Interviewer: What surface of the target does this binder cover?

Designer: A patch of strands and neighbouring helices on toxin RelE, from a termite gut metagenome. The 94-residue minibinder lays a loop against the strands, with its second and third helices against the helical part. Every structure and binding change here is computed rather than measured.

Interviewer: The target sequence is: MKYVFGKQFNKDIEKLSKQYLASLLQIVSEVEEAKSIEDIPCKKLVGATKRAYRIRMGDYRITFILFVFDEKTIGFQRILIRGEAYNKEYMRQLLLQEKQSKKDN

The starting binder is: SKKVERILKEVLKNAKKLAKAIKELDKKDKKNPDPKGYEGSGFLNRVKTLIIGLESGMSINDALKFLRWLARKVEDKKIKKMTKKVIKIGEKVN

Here is the predicted structure of the unmutated complex.
């Protein structure tokens, strides 16, 4: 599947330890090789949008949006400590970013 | 060892050149603009993440795994050749 990194996702990367950076690169490789969302070990983020997902990475959650118009492009959003991915304010921000991606894609 | 440190420095130098070349290619690709709120291609962002990892103590062999993946996926002949050069430098660690 295709992927792009959000601006805040790039900032979150800079905070990771070397061990987590290696894990992230492995996860991104699995996303690249995946034929569909079903090949990715992810779960929907309940309460935000039907197209928001997360991948578990130890104590972190990697959040992404699946773009609607092509269903094969993933927008990586955040790398958050678990629990923070379900914060109501974050869910609101994630919805806004999804609307922007539809408009620009 | 000093040999490994010299190889790492050369890998980092050439990986940074690779990132710059991908960035220039992305600027010329007007057919595939970044979606709003996103920046750089997936390949550019992956190479940048790799550079951060190497600077943070990631092993050269872990980096080679990702560079071999990049060399398989990238279609641009210049970027593919540059990626293979970084791989060849890094393989000297083995």
């Amino acid at each position: 599947m295709k992927y792009v990194f959000g601006k805040q996702f790039n900032k979150d990367i800079e905070k990771l330890s070397k061990q987590y950076l290696a894990s992230l690169l492995q996860i991104v490789s699995e996303v690249e090789e995946a034929k569909s969302i079903e090949d990715i070990p992810c779960k929907k983020l309940v309460g935000a949008t039907k197209r928001a997902y997360r991948i578990r990475m130890g104590d972190y959650r990697i959040t992404f949006i699946l773009f609607v118009f092509d269903e094969k492009t993933i927008g990586f959003q955040r790398i958050l400590i678990r629990g923070e991915a379900y914060n109501k304010e974050y869910m609101r921000q994630l919805l806004l970013q999804e609307k922007q991606s539809k408009k620009d894609n | 060892s000093k040999k490994v440190e010299r190889i790492l420095k050369e890998v980092l130098k050439n990986a940074k050149k690779l990132a710059k070349a991908i960035k220039e290619l992305d600027k010329k690709d007007k057919k595939n603009p970044d979606p709003k709120g996103y920046e750089g291609s997936g390949f550019l962002n992956r190479v940048k993440t790799l550079i951060i990892g190497l600077e943070s103590g990631m092993s050269i062999n872990d980096a080679l795994k990702f560079l071999r993946w990049l060399a398989r996926k990238v279609e641009d002949k210049k970027i593919k050749k540059m990626t293979k050069k970084v791989i060849k430098i890094g393989e000297k660690v083995n």

The first round mutates G to I at position 42, in the binder's second helix, where glycine grazes target Y3. Is binding better or worse?

Designer: Worse, by prediction, so the start remains the incumbent, the best design so far. The variant has no reliable placement, but I suspect a branched side chain crowds the target strand.

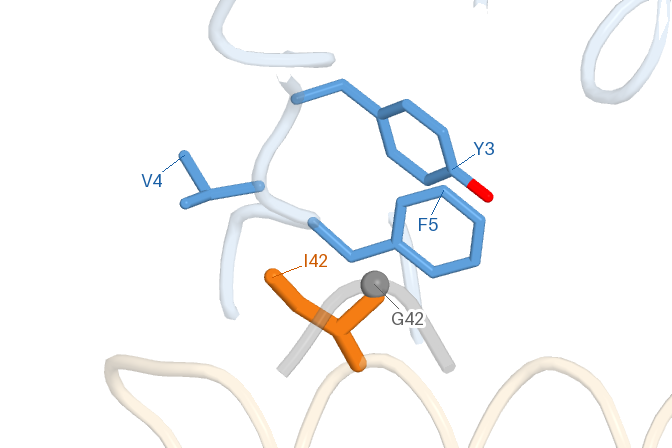
G to I at position 42 beside target Y3, V4 and F5, with the old residue gray, the new orange and the target's residues blue. Throughout, dashed lines are the polar contacts of just the one model drawn; the text goes by what most predictions agree on, which may be fewer bonds.

Interviewer: Next is L to I at position 50, in the same helix, where leucine rests on target L25. Beneficial, detrimental or neutral?

Designer: Beneficial in the model, and it is kept. Isoleucine still meets L25, while binder W69 gains contact with target S29. The different branching may subtly adjust how the helices sit.

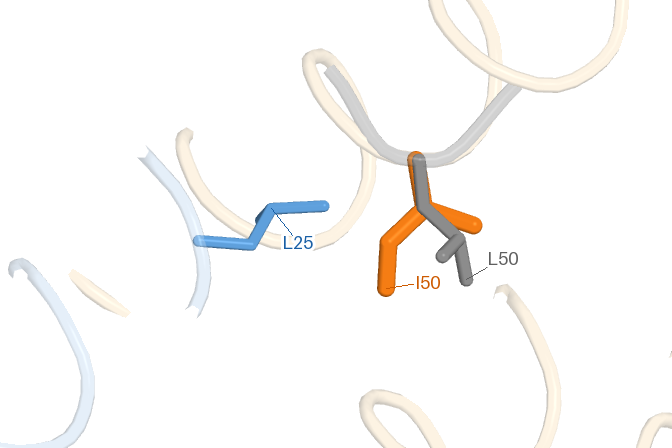
L to I at position 50, with target L25.

Interviewer: Now come N to H at position 45 and K to N at position 73. Binder N45 touches target F5, and binder K73, in the third helix, forms a salt bridge with target E33. Is this an improvement?

Designer: No, a large predicted regression, with no dependable bound structure. Histidine may fit poorly, and uncharged asparagine cannot form the salt bridge, but neither mutation can be blamed alone.

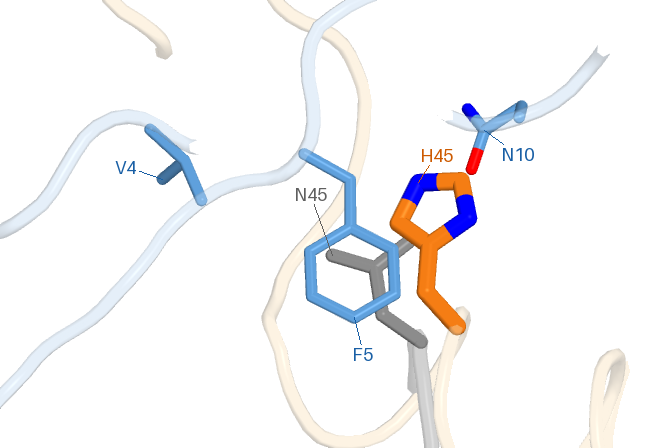
N to H at position 45, with target V4, F5 and N10.

Interviewer: Take E to D at position 39. This loop glutamate lies against target K7 and shares a backbone hydrogen bond with target F5. Is binding preserved, improved or reduced?

Designer: Reduced, as modelled, and the new contacts are uncertain. Aspartate keeps the charge but is one carbon shorter, so reach probably matters.

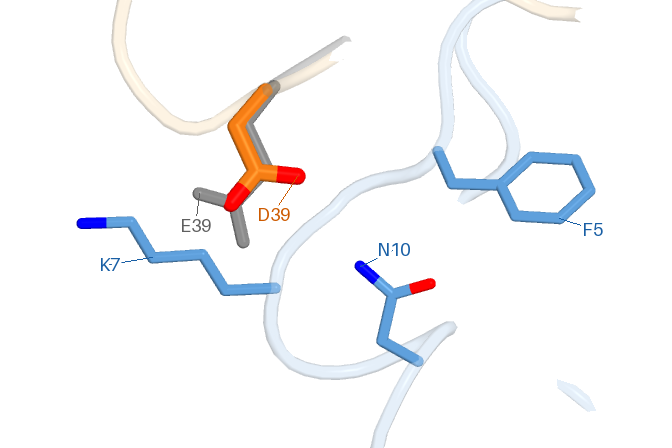
E to D at position 39, with target F5, K7 and N10.

Interviewer: The loop's Y38 nestles against target V4, F5, G6, F67 and G75, and hydrogen bonds to target Q77. I need to at least match the incumbent. Does Y to Q at position 38 clear that bar?

Designer: No, it is predicted to fall far short, without a trustworthy placement. Glutamine can hydrogen bond, but presumably cannot replace the ring's broad contact with the strands.

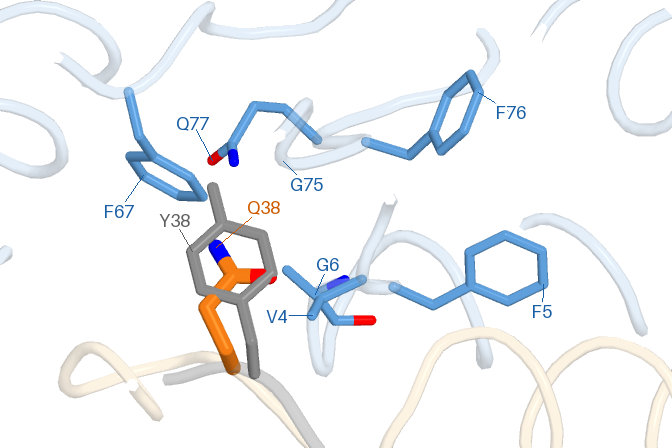
Y to Q at position 38, with target residues including V4, F67 and Q77.

Interviewer: In the third helix, consider D to E at position 62 with W to F at position 69. D62 has no consistent partner, while W69 touches target Q26 and S29 and hydrogen bonds to target E33. Would the complex be more or less stable?

Designer: More stable, the model says, so both join the incumbent. E62 reaches target A22, and F69 lies against target S29, E32 and E33. Longer reach or a more compact ring could help, though their effects are not separated.

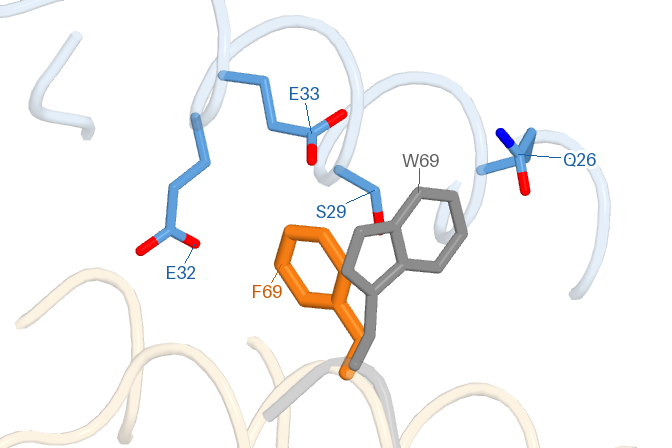
W to F at position 69, with target Q26, S29, E32 and E33.

Interviewer: Back to the asparagine touching target F5. Does N to F at position 45 bind better or worse than the incumbent?

Designer: Worse, by prediction. The ring contacts target F5, F9, I13 and L24, and binder R46 gains target L25 and V28. However, binder G42, I52 and F69 lose interactions with target Y3, L21 and E32, respectively. The added bulk seems to shift the binder at the expense of existing contacts.

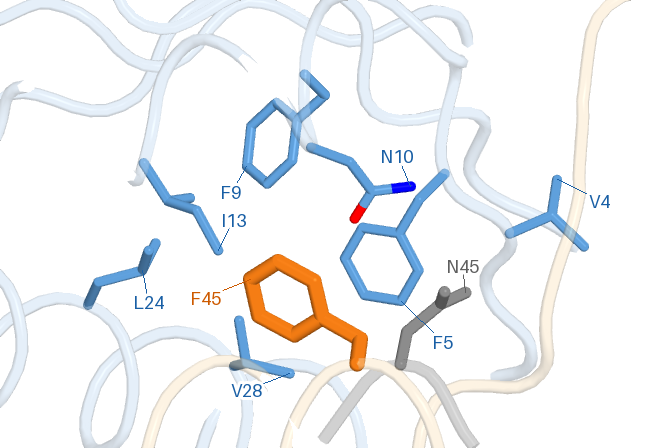
N to F at position 45, with target residues including F5, F9, I13 and L24.

Interviewer: Choose a label for I to A at position 52, where the second helix leans on target L21: beneficial, detrimental or neutral.

Designer: Strongly detrimental in the model. Alanine hardly reaches L21, which suggests this hydrophobic contact needs a larger side chain.

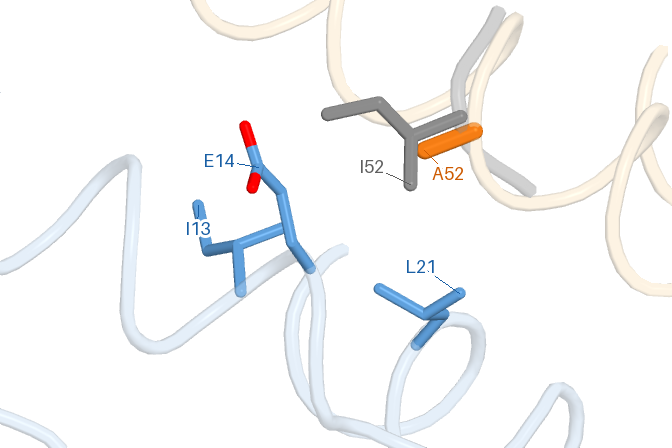
I to A at position 52, with target I13, E14 and L21.

Interviewer: This round pairs G to W at position 42 with S to E at position 56, both in the second helix. The glycine's backbone hydrogen bonds to target Y3, and the serine brushes target K18 and L21. An improvement?

Designer: No, a large computed regression, leaving the bound arrangement unclear. Crowding at position 42 would agree with the isoleucine result, but the glutamate may contribute too.

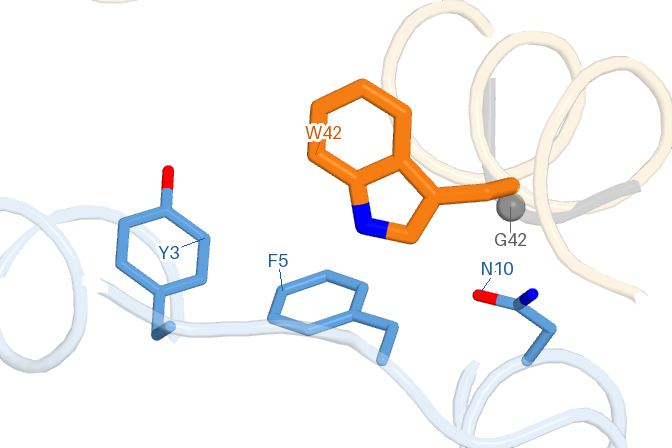
G to W at position 42, with the old binder laid onto the new pose near target Y3, F5 and N10.

Interviewer: What about Y to L at position 38, replacing the ring that sits on the target strands? Is binding preserved, improved or reduced?

Designer: Greatly reduced, as predicted, and no convincing placement emerges. Hydrophobicity alone is apparently insufficient, as leucine lacks both the flat ring and the hydroxyl.

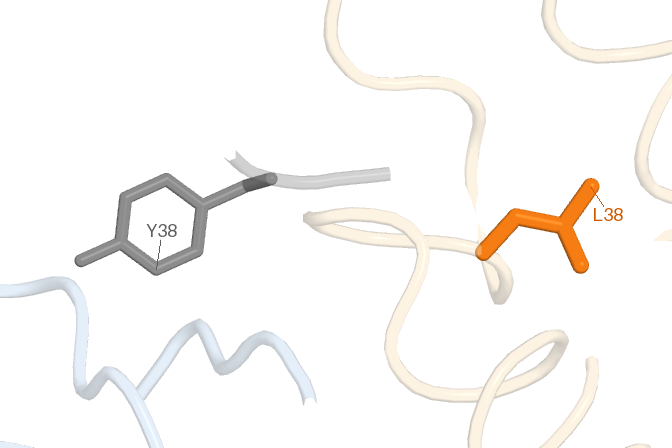
Y to L at position 38, with the old binder laid onto the new pose and no target residue close enough to draw.

Interviewer: Binder E39 now hydrogen bonds to target N10, besides contacting target F5 and K7. Does E to M at position 39 at least match the incumbent?

Designer: No, its predicted binding falls far short, and its contacts are unresolved. Methionine offers length without charge, and aspartate the reverse, so this site probably needs both.

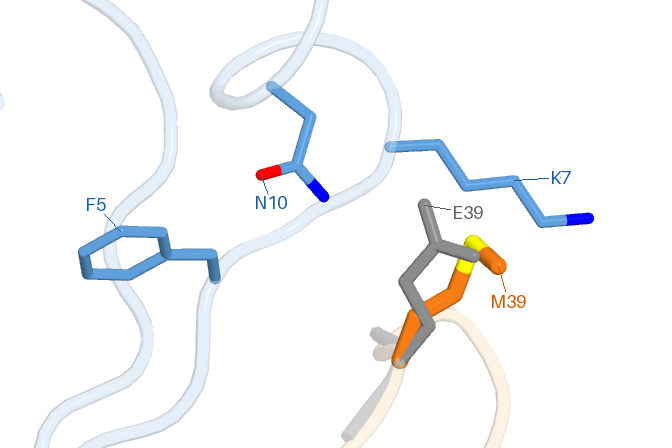
E to M at position 39, with target F5, K7 and N10.

Interviewer: In the loop after the second helix, a glycine skims target K18. Would G to S at position 57 make the complex more or less stable?

Designer: Far less stable in the model, with no reliable contacts to explain it. The turn may need a backbone shape that glycine adopts most easily.

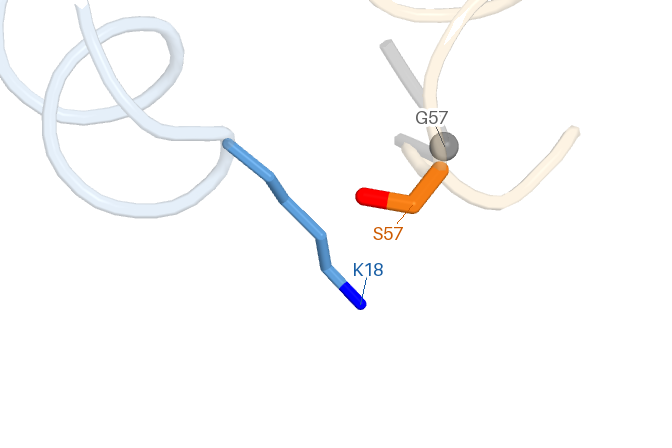
G to S at position 57, with target K18.

Interviewer: And Y to N at position 38, where tyrosine spans the target strands and bonds to Q77? Better or worse?

Designer: Far worse, by prediction, again with an uncertain placement. Alongside glutamine and leucine, asparagine suggests that neither polar nor aliphatic groups readily replace this ring.

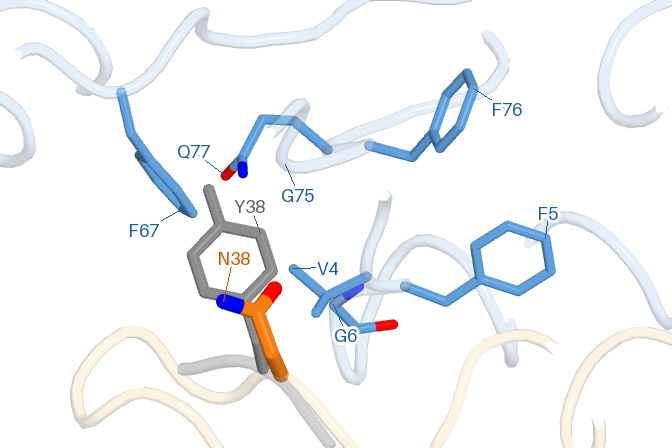
Y to N at position 38, with target residues including V4, F67 and Q77.

Interviewer: How would you label S to K at position 56, where serine only lightly meets target K18 and L21?

Designer: Beneficial, as computed, and it enters the incumbent. Lysine hydrogen bonds to the backbone of target E14 and L16, although binder R46 loses its bond to target S29. Its long, positive side chain likely suits the exposed carbonyls where the target helix ends.

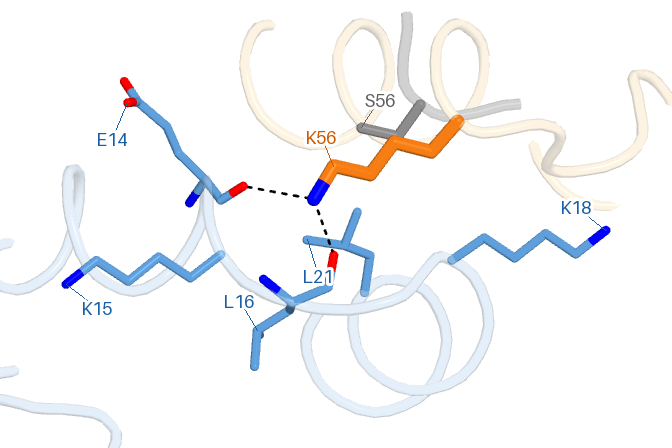
S to K at position 56, with target residues including E14, L16 and K18.

Interviewer: D to I at position 34 changes a loop residue with no lasting target contact. Does that improve binding?

Designer: Yes, a predicted improvement, and it is carried forward. Isoleucine has no lasting contact either, but binder N32, E39 and G42 gain hydrogen bonds to target K2, N10 and Y3, respectively. Binder G37 and R46 lose theirs to target K7 and Y3. The effect looks indirect, perhaps through loop shape.

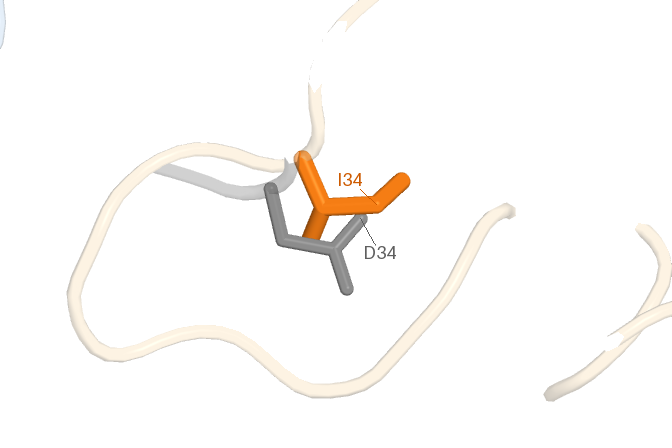
D to I at position 34, with no target residue close enough to draw.

Interviewer: N to G at position 45 removes the side chain resting on target F5. Is binding preserved, improved or reduced?

Designer: Preserved in the model, so the incumbent stays. Glycine scarcely meets F5, and binder G42 loses a bond to target Y3, but binder R46 gains contacts with Y3 and binder G37 regains target K7. Losing bulk here seems easier to absorb than adding it.

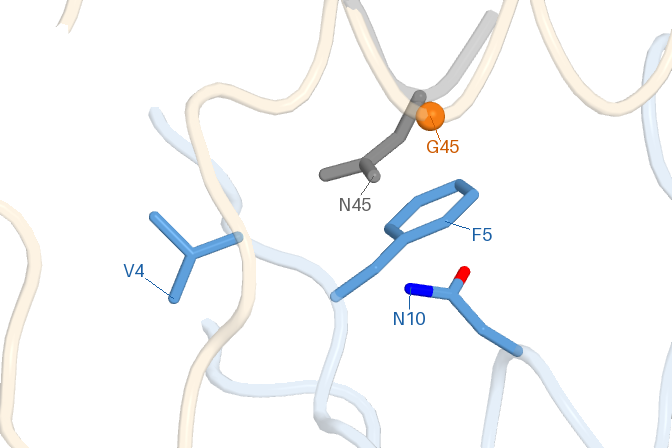
N to G at position 45, with target V4, F5 and N10.

Interviewer: N to F at position 32 replaces a loop asparagine hydrogen bonded to target K2. Does it clear the incumbent's bar?

Designer: Yes, it roughly matches it in predicted binding, but is not kept. Phenylalanine settles against target T73, and binder G37 regains its backbone bond to target K7, plausibly offsetting the lost bond.

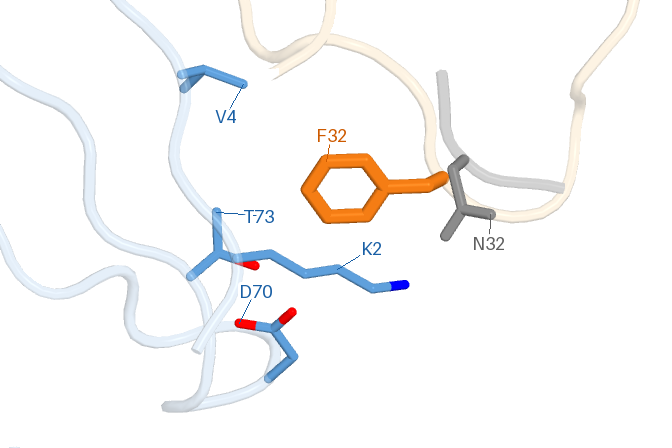
N to F at position 32, with target K2, V4, D70 and T73.

Interviewer: Which variant ranks highest overall?

Designer: The one carrying I34, I50, K56, E62 and F69. It is predicted to bind far better than the start, with a confidently modelled interface.

Its sequence is: SKKVERILKEVLKNAKKLAKAIKELDKKDKKNPIPKGYEGSGFLNRVKTIIIGLEKGMSINEALKFLRFLARKVEDKKIKKMTKKVIKIGEKVN

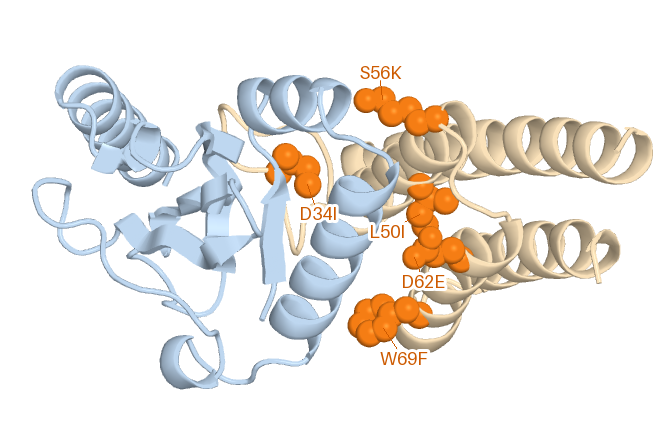
The whole final complex, with the target pale blue, the binder pale orange and side chains that differ from the start as orange spheres.

Interviewer: So what does this target want from a binder?

Designer: Along the target strands, the predictions favor binder Y38 for its ring and hydroxyl, E39 for its length and charge, and G42 for a close backbone approach. Over target L21 and L25, they favor substantial hydrophobic side chains, binder I52 and I50, with K56 reaching the target backbone nearby. Binder F69 and K73 cover target E32 and E33, though F69 is supported only together with E62. Binder I34 appears to help indirectly.

The predictions argue against replacing binder Y38, E39 or G57, trimming I52, or adding bulk at positions 42 and 45, even when that bulk makes new contacts.